# Minibinder mutations against an oxidoreductase dimerisation domain

The target is a pyridine nucleotide-disulphide oxidoreductase dimerisation domain-containing protein, with this sequence: MLWVIRVKFNINNIPTGIYTNPEVASIGLTEDEARKKYDIVVGRFNFVGNGRALTSAITKGFVKVIADSRYGQILGVHIFGPSAVEMINEAAVLMEMEITVYEVGQIIHGHPTYSEALVEACLDCIGKSIYIPRA

The starting design is an 88-residue minibinder: GKKLSEEEIDEIIEEFVKLYEKSGLSKKEFFKEKLPDLAKEVAKKTGYDKEEALKTMAFIVPVLVDEDFSFEEVLRKILLIVNQKFNQ

Structure prediction before any mutation:
């Protein structure tokens, strides 16, 4: 069987979300789905460390980025928290353009913004998140 | 359909926490096995479509289950999100 059947697992990188409080949004593979096909690394960033979330007192939640460990290909993004449904569209663009977790860290985001959490989660995949101590 | 009351949420949580504690399963294993039962219970109490509730729950679980939340915390989040989604 060629990789074509595996394309079925990846061809619908459709951002999906629920407008609840907190919001829930996802694109791409879950951890379990990704582990079946790739060696993965998982990066996380909690909104408790995000400047915009702190100024709004909405600090529950996180961004989770799943990447292949060798290449840094973004395989999935999962967000629970403020503005998740808007932020997942950035993840969709990153995945469509095949931007790796290494490259996302080089893209300046405005400060303070919720979207900084996505950058930090990508940096966490490669051990370079600066703003939150790893416990 | 009607929204789950706070009391109905607490009842479901108490029931499923007991099941989880007796099961010996991880959070992930438990939801994989018992999410249809949870959706059935929610549908019974609310009148929501069981398959739509199950689909929503199946979307939420992978977002939360591997995170540093207790089983009860994940379950409560699932129920609150379902309540909100089906009453928007």
């Amino acid at each position: 069987m060629l990789w074509v059947i595996r394309v079925k697992f990846n061809i619908n990188n459709i951002p999906t979300g629920i407008y609840t409080n907190p919001e829930v949004a996802s694109i791409g593979l879950t951890e379990d789905e990704a582990r079946k096909k790739y060696d993965i690394v998982v990066g996380r960033f909690n909104f408790v460390g995000n400047g915009r979330a702190l100024t709004s007192a909405i600090t529950k939640g996180f961004v989770k980025v799943i990447a292949d460990s060798r290449y840094g290909q973004i395989l999935g993004v999962h967000i629970f928290g403020p503005s998740a449904v808007e932020m997942i569209n950035e993840a969709a663009v990153l995945m469509e353009m095949e931007i790796t977790v290494y490259e996302v860290g080089q893209i300046i985001h405005g400060h303070p913004t919720y979207s900084e959490a996505l950058v930090e989660a990508c940096l966490d995949c490669i051990g370079k998140s600066i703003y939150i101590p790893r416990a | 359909g009607k929204k789950l009351s706070e009391e109905e949420i607490d009842e479901i949580i108490e029931e499923f926490v007991k099941l989880y504690e007796k099961s010996g399963l991880s959070k992930k294993e438990f939801f994989k096995e018992k999410l249809p039962d949870l959706a059935k219970e929610v549908a019974k109490k609310t009148g929501y479509d069981k398959e739509e509730a199950l689909k929503t729950m199946a979307f939420i679980v992978p977002v939360l289950v591997d995170e540093d939340f207790s089983f009860e915390e994940v379950l409560r989040k699932i129920l609150l999100i379902v309540n909100q989604k089906f009453n928007q």

On the target, strands present a hydrophobic face of Ile18, Val24, Phe62 and Phe80. Nearby lie an acidic edge (Glu31, Asp32, Glu33) and the basic pair Arg44 and Lys64. The binder meets this site mainly with helix 3, helix 4 and the loop between them.

All structures and binding effects here are computational predictions, with no experimental measurement behind them. Each mutant is made from, and compared with, the template, meaning the best design so far. Mutations always refer to the binder.

## Helix 3 and the acidic edge

The F59Y/K77P mutant is predicted to bind the target far worse than the starting design. In the template, Phe59 of helix 3 lies across target Thr16, Ile18 and Val24 to Ser26, while Lys77 of helix 4 rests on target Phe80. The mutant has no reliable docking position. Burying a hydroxyl could be costly, and proline could disrupt the helix, but the two effects cannot be separated.

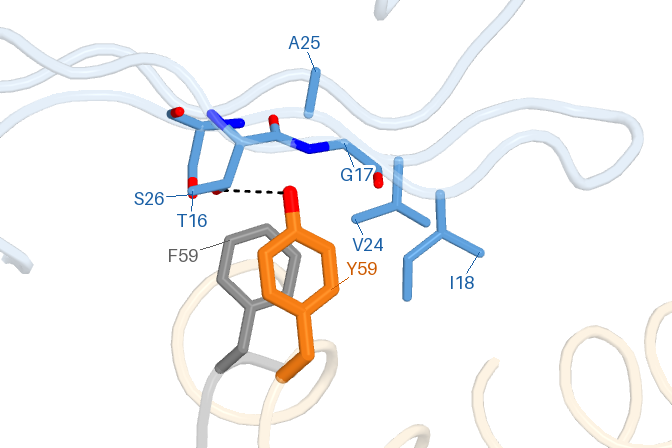
F59Y beside target Thr16, Ile18 and Val24, with the old side chain gray, the new one orange and target residues blue. The close-ups each come from a single predicted structure, whose polar contacts are dashed; a bond that most other predictions lack is treated as absent in the text.

The K28I mutant is predicted to bind less strongly. Lys28, in helix 2, forms a salt bridge with target Asp32, whereas isoleucine holds no lasting contact. Binder Lys32 takes over the bridge, and binder Asp66 slips off target Glu31. A greasy side chain may be ill suited to this charged edge.

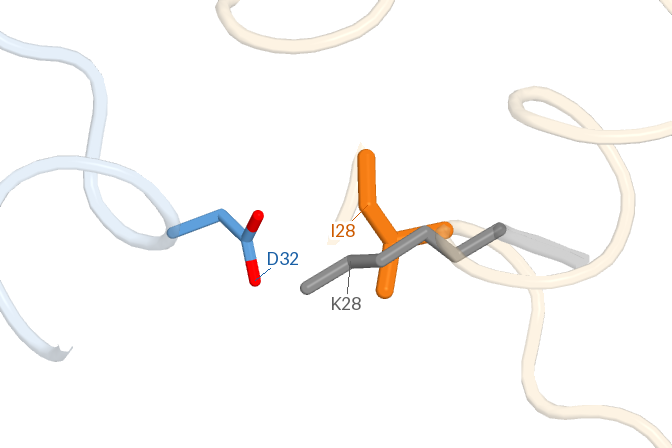
K28I beside target Asp32.

If you make F59N and V63M together, predicted binding drops sharply. Val63, also in helix 3, normally sits against target Val24, Phe62 and His78, and the mutant cannot be placed with confidence. Asparagine removes hydrophobic surface and methionine needs more room than valine, so either could be responsible.

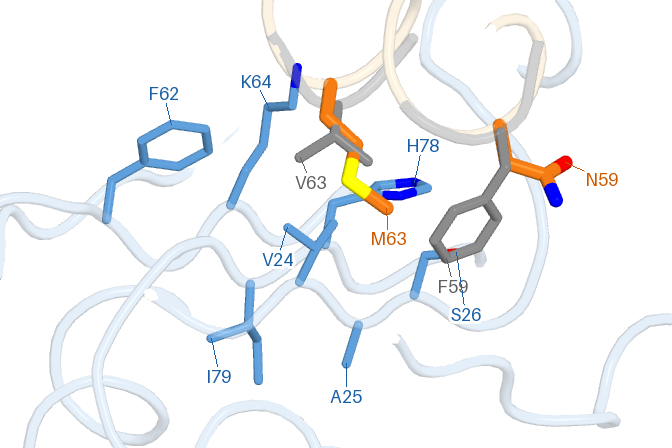
V63M and F59N near target Val24, Ser26, Phe62 and His78.

For the T56N/D66E mutant, predicted affinity falls. Position 56 in helix 3 only grazes target Ile18, before and after. In the loop, Asp66 lies against target Glu31, close to like charges. The longer Glu66 stays near them but adds hydrogen bonds to the backbone of target Glu31 and Asp32, and a salt bridge to target Lys64. Meanwhile, binder Pro62 leaves target Thr30, and Val63 leaves target Phe62 and His78. These mixed changes do not show which mutation is costly.

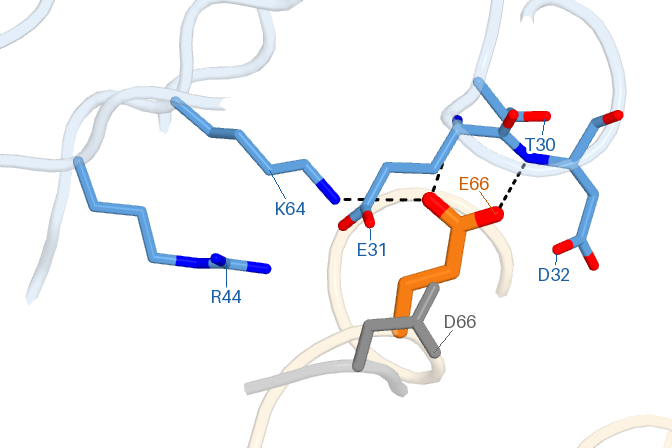
D66E among target Thr30, Glu31, Asp32, Arg44 and Lys64.

The binder with K28Y is expected to underperform the template. Tyrosine still touches target Asp32 but cannot form a salt bridge, and binder Asp66 again leaves target Glu31. As with isoleucine, a largely hydrophobic group may fit poorly here. The starting design remains the template.

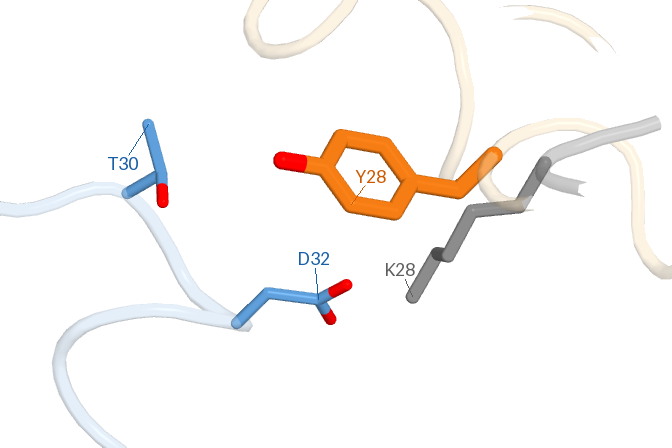
K28Y near target Thr30 and Asp32.

## The connecting loop and its neighbors

Versus the template, the D66E/K77T mutant is predicted to be the stronger binder. Glu66 again reaches the target backbone at Glu31 and Asp32 and pairs with Lys64, now also touching Thr30. Thr77 keeps lysine's contact with target Phe80, and adds both packing and a backbone hydrogen bond at target Ile58. Binder Pro62 and Val63 lose the same contacts as in T56N/D66E, so those losses alone do not explain that earlier decline. Neither mutation is tested alone, and both enter the template.

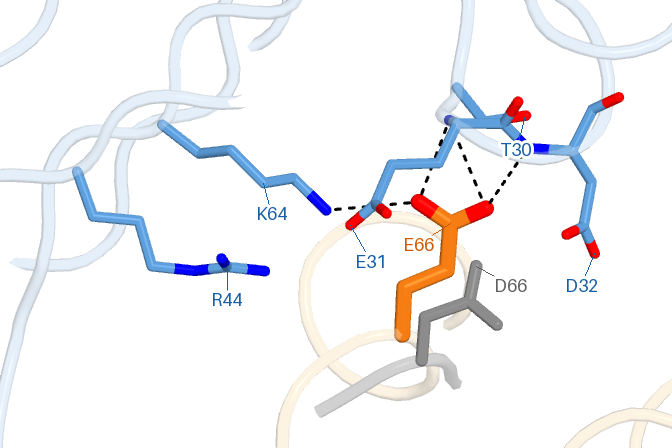
D66E with target Thr30, Glu31, Asp32, Arg44 and Lys64.

The V63Y mutant is predicted to bind far worse. Valine sits on target Val24 in this template, and with tyrosine no dependable pose emerges. The likely reason is that a large ring does not fit between helix 3 and the target's strands.

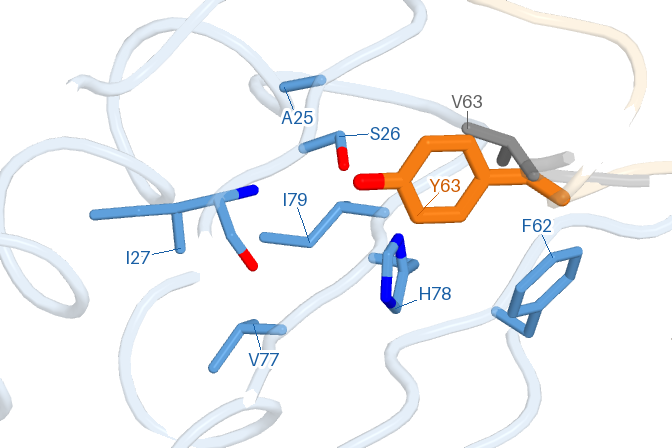
V63Y, laid onto the earlier design's pose, near target Ala25, Ser26, Phe62 and His78.

The F69Y mutant is expected to bind about as strongly as the template. Phe69, in the loop, lies against target Ile58 and Phe62. Tyrosine preserves this packing and adds a hydrogen bond to the backbone of target Lys60. That bond may only repay the cost of taking the hydroxyl out of water. Phe69 stays.

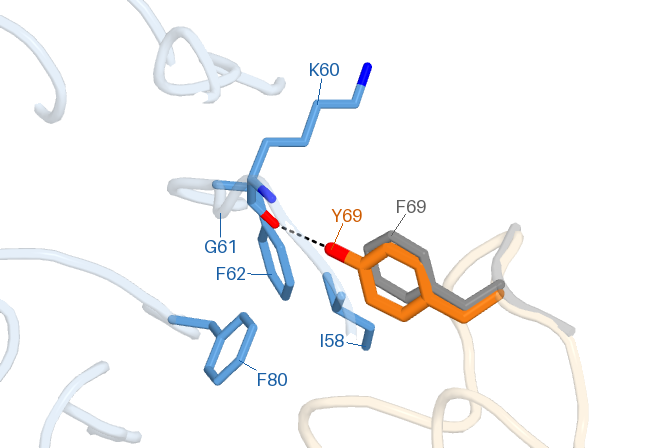
F69Y near target Ile58, Lys60, Phe62 and Phe80.

With V63W and Q84Y, computed binding goes down steeply. Trp63 extends beyond target Val24 to Phe62, His78 and Phe80, and its backbone hydrogen-bonds to target Lys64. However, binder Ile60 and Leu64 lose their packing on target Ile18 and Phe80, respectively. In helix 4, Tyr84 lies on target Tyr19 and Thr20 but gives up glutamine's hydrogen bond to the Asn21 backbone. Crowding at position 63 would agree with V63Y, although Q84Y may contribute.

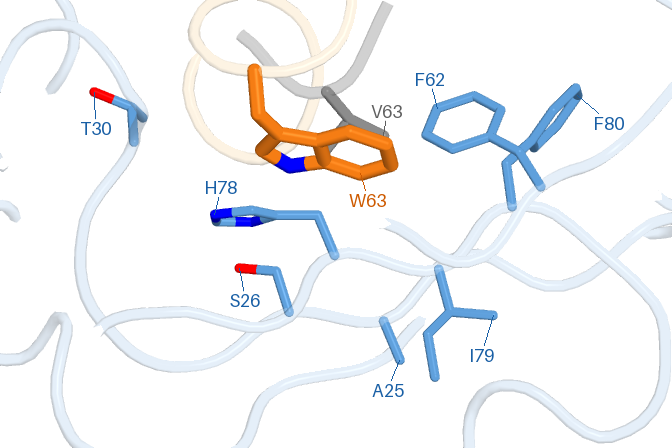
V63W near target Ser26, Phe62, His78 and Phe80.

For the E66H mutant, modelled affinity falls far below the template's. Histidine only leans on target Arg44, losing the backbone hydrogen bonds at Glu31 and Asp32 and the salt bridge to Lys64. Neighboring binder Glu67 also stops packing on target Phe62 and Lys64. The carboxylate's interactions apparently outweigh its repulsion from the acidic edge.

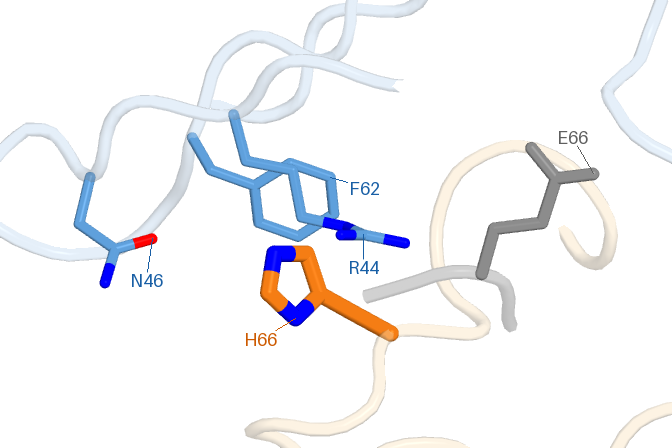
E66H near target Arg44, Asn46 and Phe62, with the old binder laid onto the new pose.

## The strand face and its borders

The binder with F59L is predicted to outbind the template. Phenylalanine spans target Thr16 to Ile18 and Val24 to Ser26, while leucine touches only Thr16 and Ile18. Binder Lys85 also leaves target Ile18. This smaller footprint does not explain the gain, though a compact hydrophobic group may settle more easily against the strands. Leu59 joins the template.

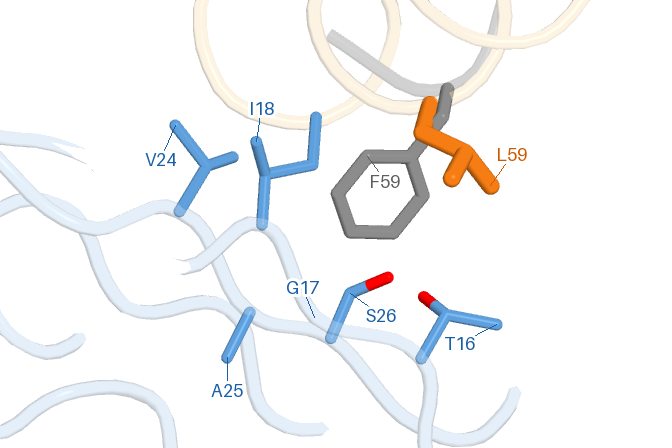
F59L beside target Thr16, Gly17, Ile18 and Val24.

Against this template, the F69Q mutant is modelled as a much weaker binder. Glutamine keeps none of the ring's packing on target Ile58 and Phe62. Nearby, binder Leu64, Glu66 and Glu72 lose touch with target Ile58, Thr30 and Ser56, respectively. Since tyrosine is tolerated, the ring's hydrophobic surface seems to be what anchors the loop.

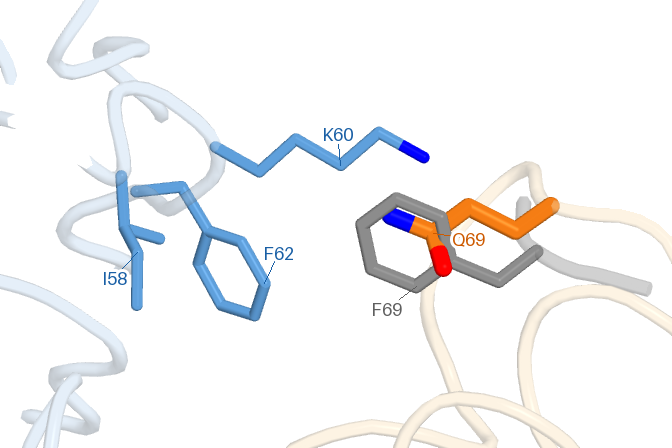
F69Q near target Ile58, Lys60 and Phe62.

The P62R mutant is expected to bind the target better. Proline, in helix 3, only brushes target Thr30. Arginine packs against it, donates a hydrogen bond to the backbone of target Gly28 and forms a salt bridge with Glu33. Binder Thr77 and Glu72 lose their packing on target Ile58 and Ser56, respectively. A long, positive side chain plausibly suits the acidic edge, and removing proline may also steady the helix. Arg62 is carried forward.

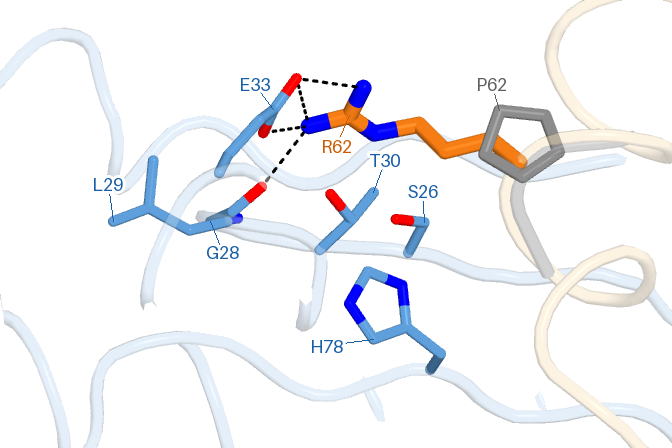
P62R near target Gly28, Thr30 and Glu33.

## The flanks of the interface

F69Y, made now in the Arg62 template, leaves predicted binding strength about the same. The ring again covers target Ile58 and Phe62, and the hydroxyl reaches the Lys60 backbone, while binder Val63 loses contact with target Phe62. The added hydrogen bond brings no clear benefit, and Phe69 is retained.

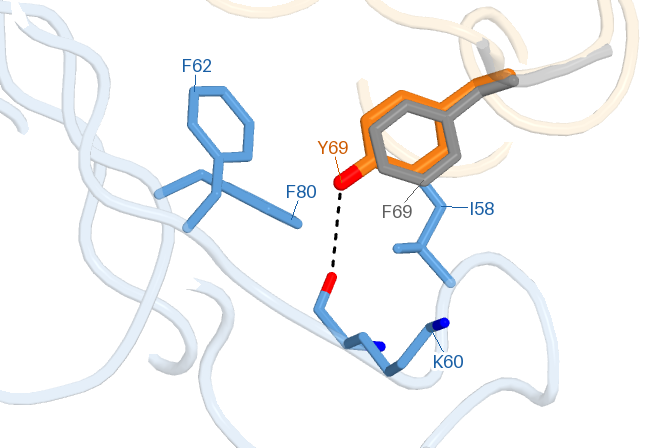
F69Y beside target Ile58, Lys60, Phe62 and Phe80.

If you make F71M and T77S, predicted binding stays roughly where it is. Position 71 in helix 4 has no persistent target contact with either side chain. Serine lacks threonine's methyl group and only skims target Ile58 and Phe80, suggesting that firm packing from position 77 is not essential here. Neither mutation is kept.

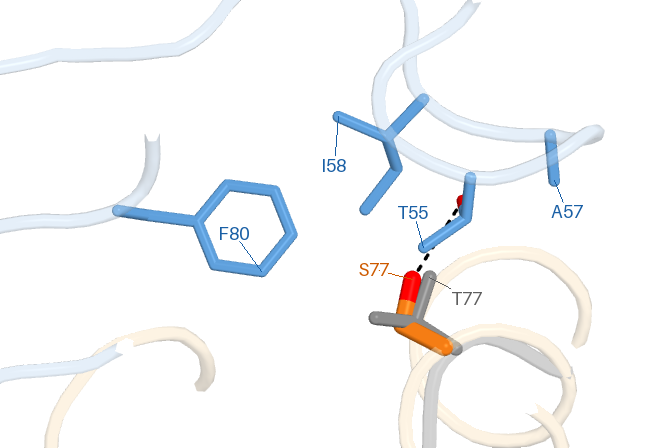
T77S near target Thr55, Ala57, Ile58 and Phe80.

For the K28E mutant, computed affinity stays about level. Glutamate replaces the salt bridge to target Asp32 with a nearby like charge, and binder Leu59 gains contact with target Val24. The bridge therefore appears dispensable in this template. Position 28 may simply prefer a charged side chain, although isoleucine and tyrosine are tested only in the starting design. Lys28 stays.

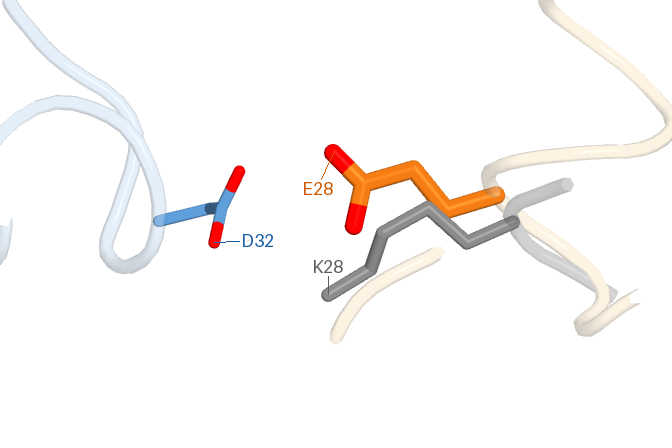
K28E beside target Asp32.

## The resulting interface

The best design carries F59L, P62R, D66E and K77T. It has a confidently modelled interface and is predicted to bind far better than the starting design.

Its sequence is: GKKLSEEEIDEIIEEFVKLYEKSGLSKKEFFKEKLPDLAKEVAKKTGYDKEEALKTMALIVRVLVEEDFSFEEVLRTILLIVNQKFNQ

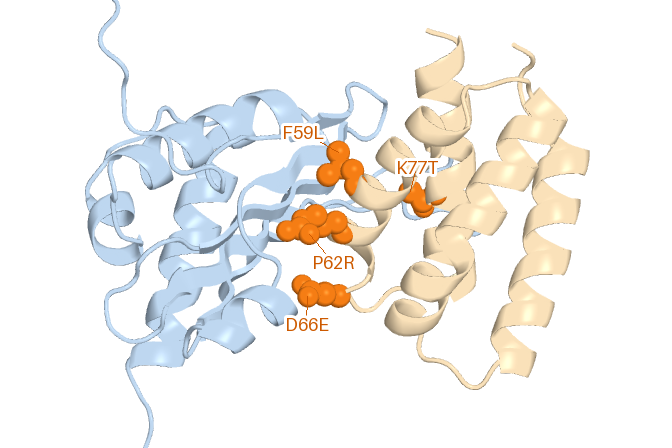
The final complex, with the target pale blue, the binder pale orange and side chains that differ from the start as orange spheres.

The predictions favor compact hydrophobic side chains against the target's strands: Leu59 over target Thr16 to Ile18, and Val63 against target Val24, Phe62 and His78. Binder Ile60, Leu64 and Ile81 extend this packing, though they are not varied. Position 69 favors an aromatic ring, phenylalanine or tyrosine, on target Ile58 and Phe62.

At the charged edge, the models favor Arg62 reaching target Gly28 and Glu33, and Glu66 linking the Glu31 and Asp32 backbone to target Lys64. Binder Glu67 pairs with target Arg44 and Lys64. In helix 4, a small hydroxyl-bearing residue suits position 77, and Gln84 hydrogen-bonds to the target's Asn21 backbone.

The predictions argue against a large ring at binder position 63, histidine at 66, glutamine at 69 and, at least in the starting design, hydrophobic side chains at 28. Tyrosine or asparagine at 59 and proline at 77 are also suspect, but appear only in double mutants.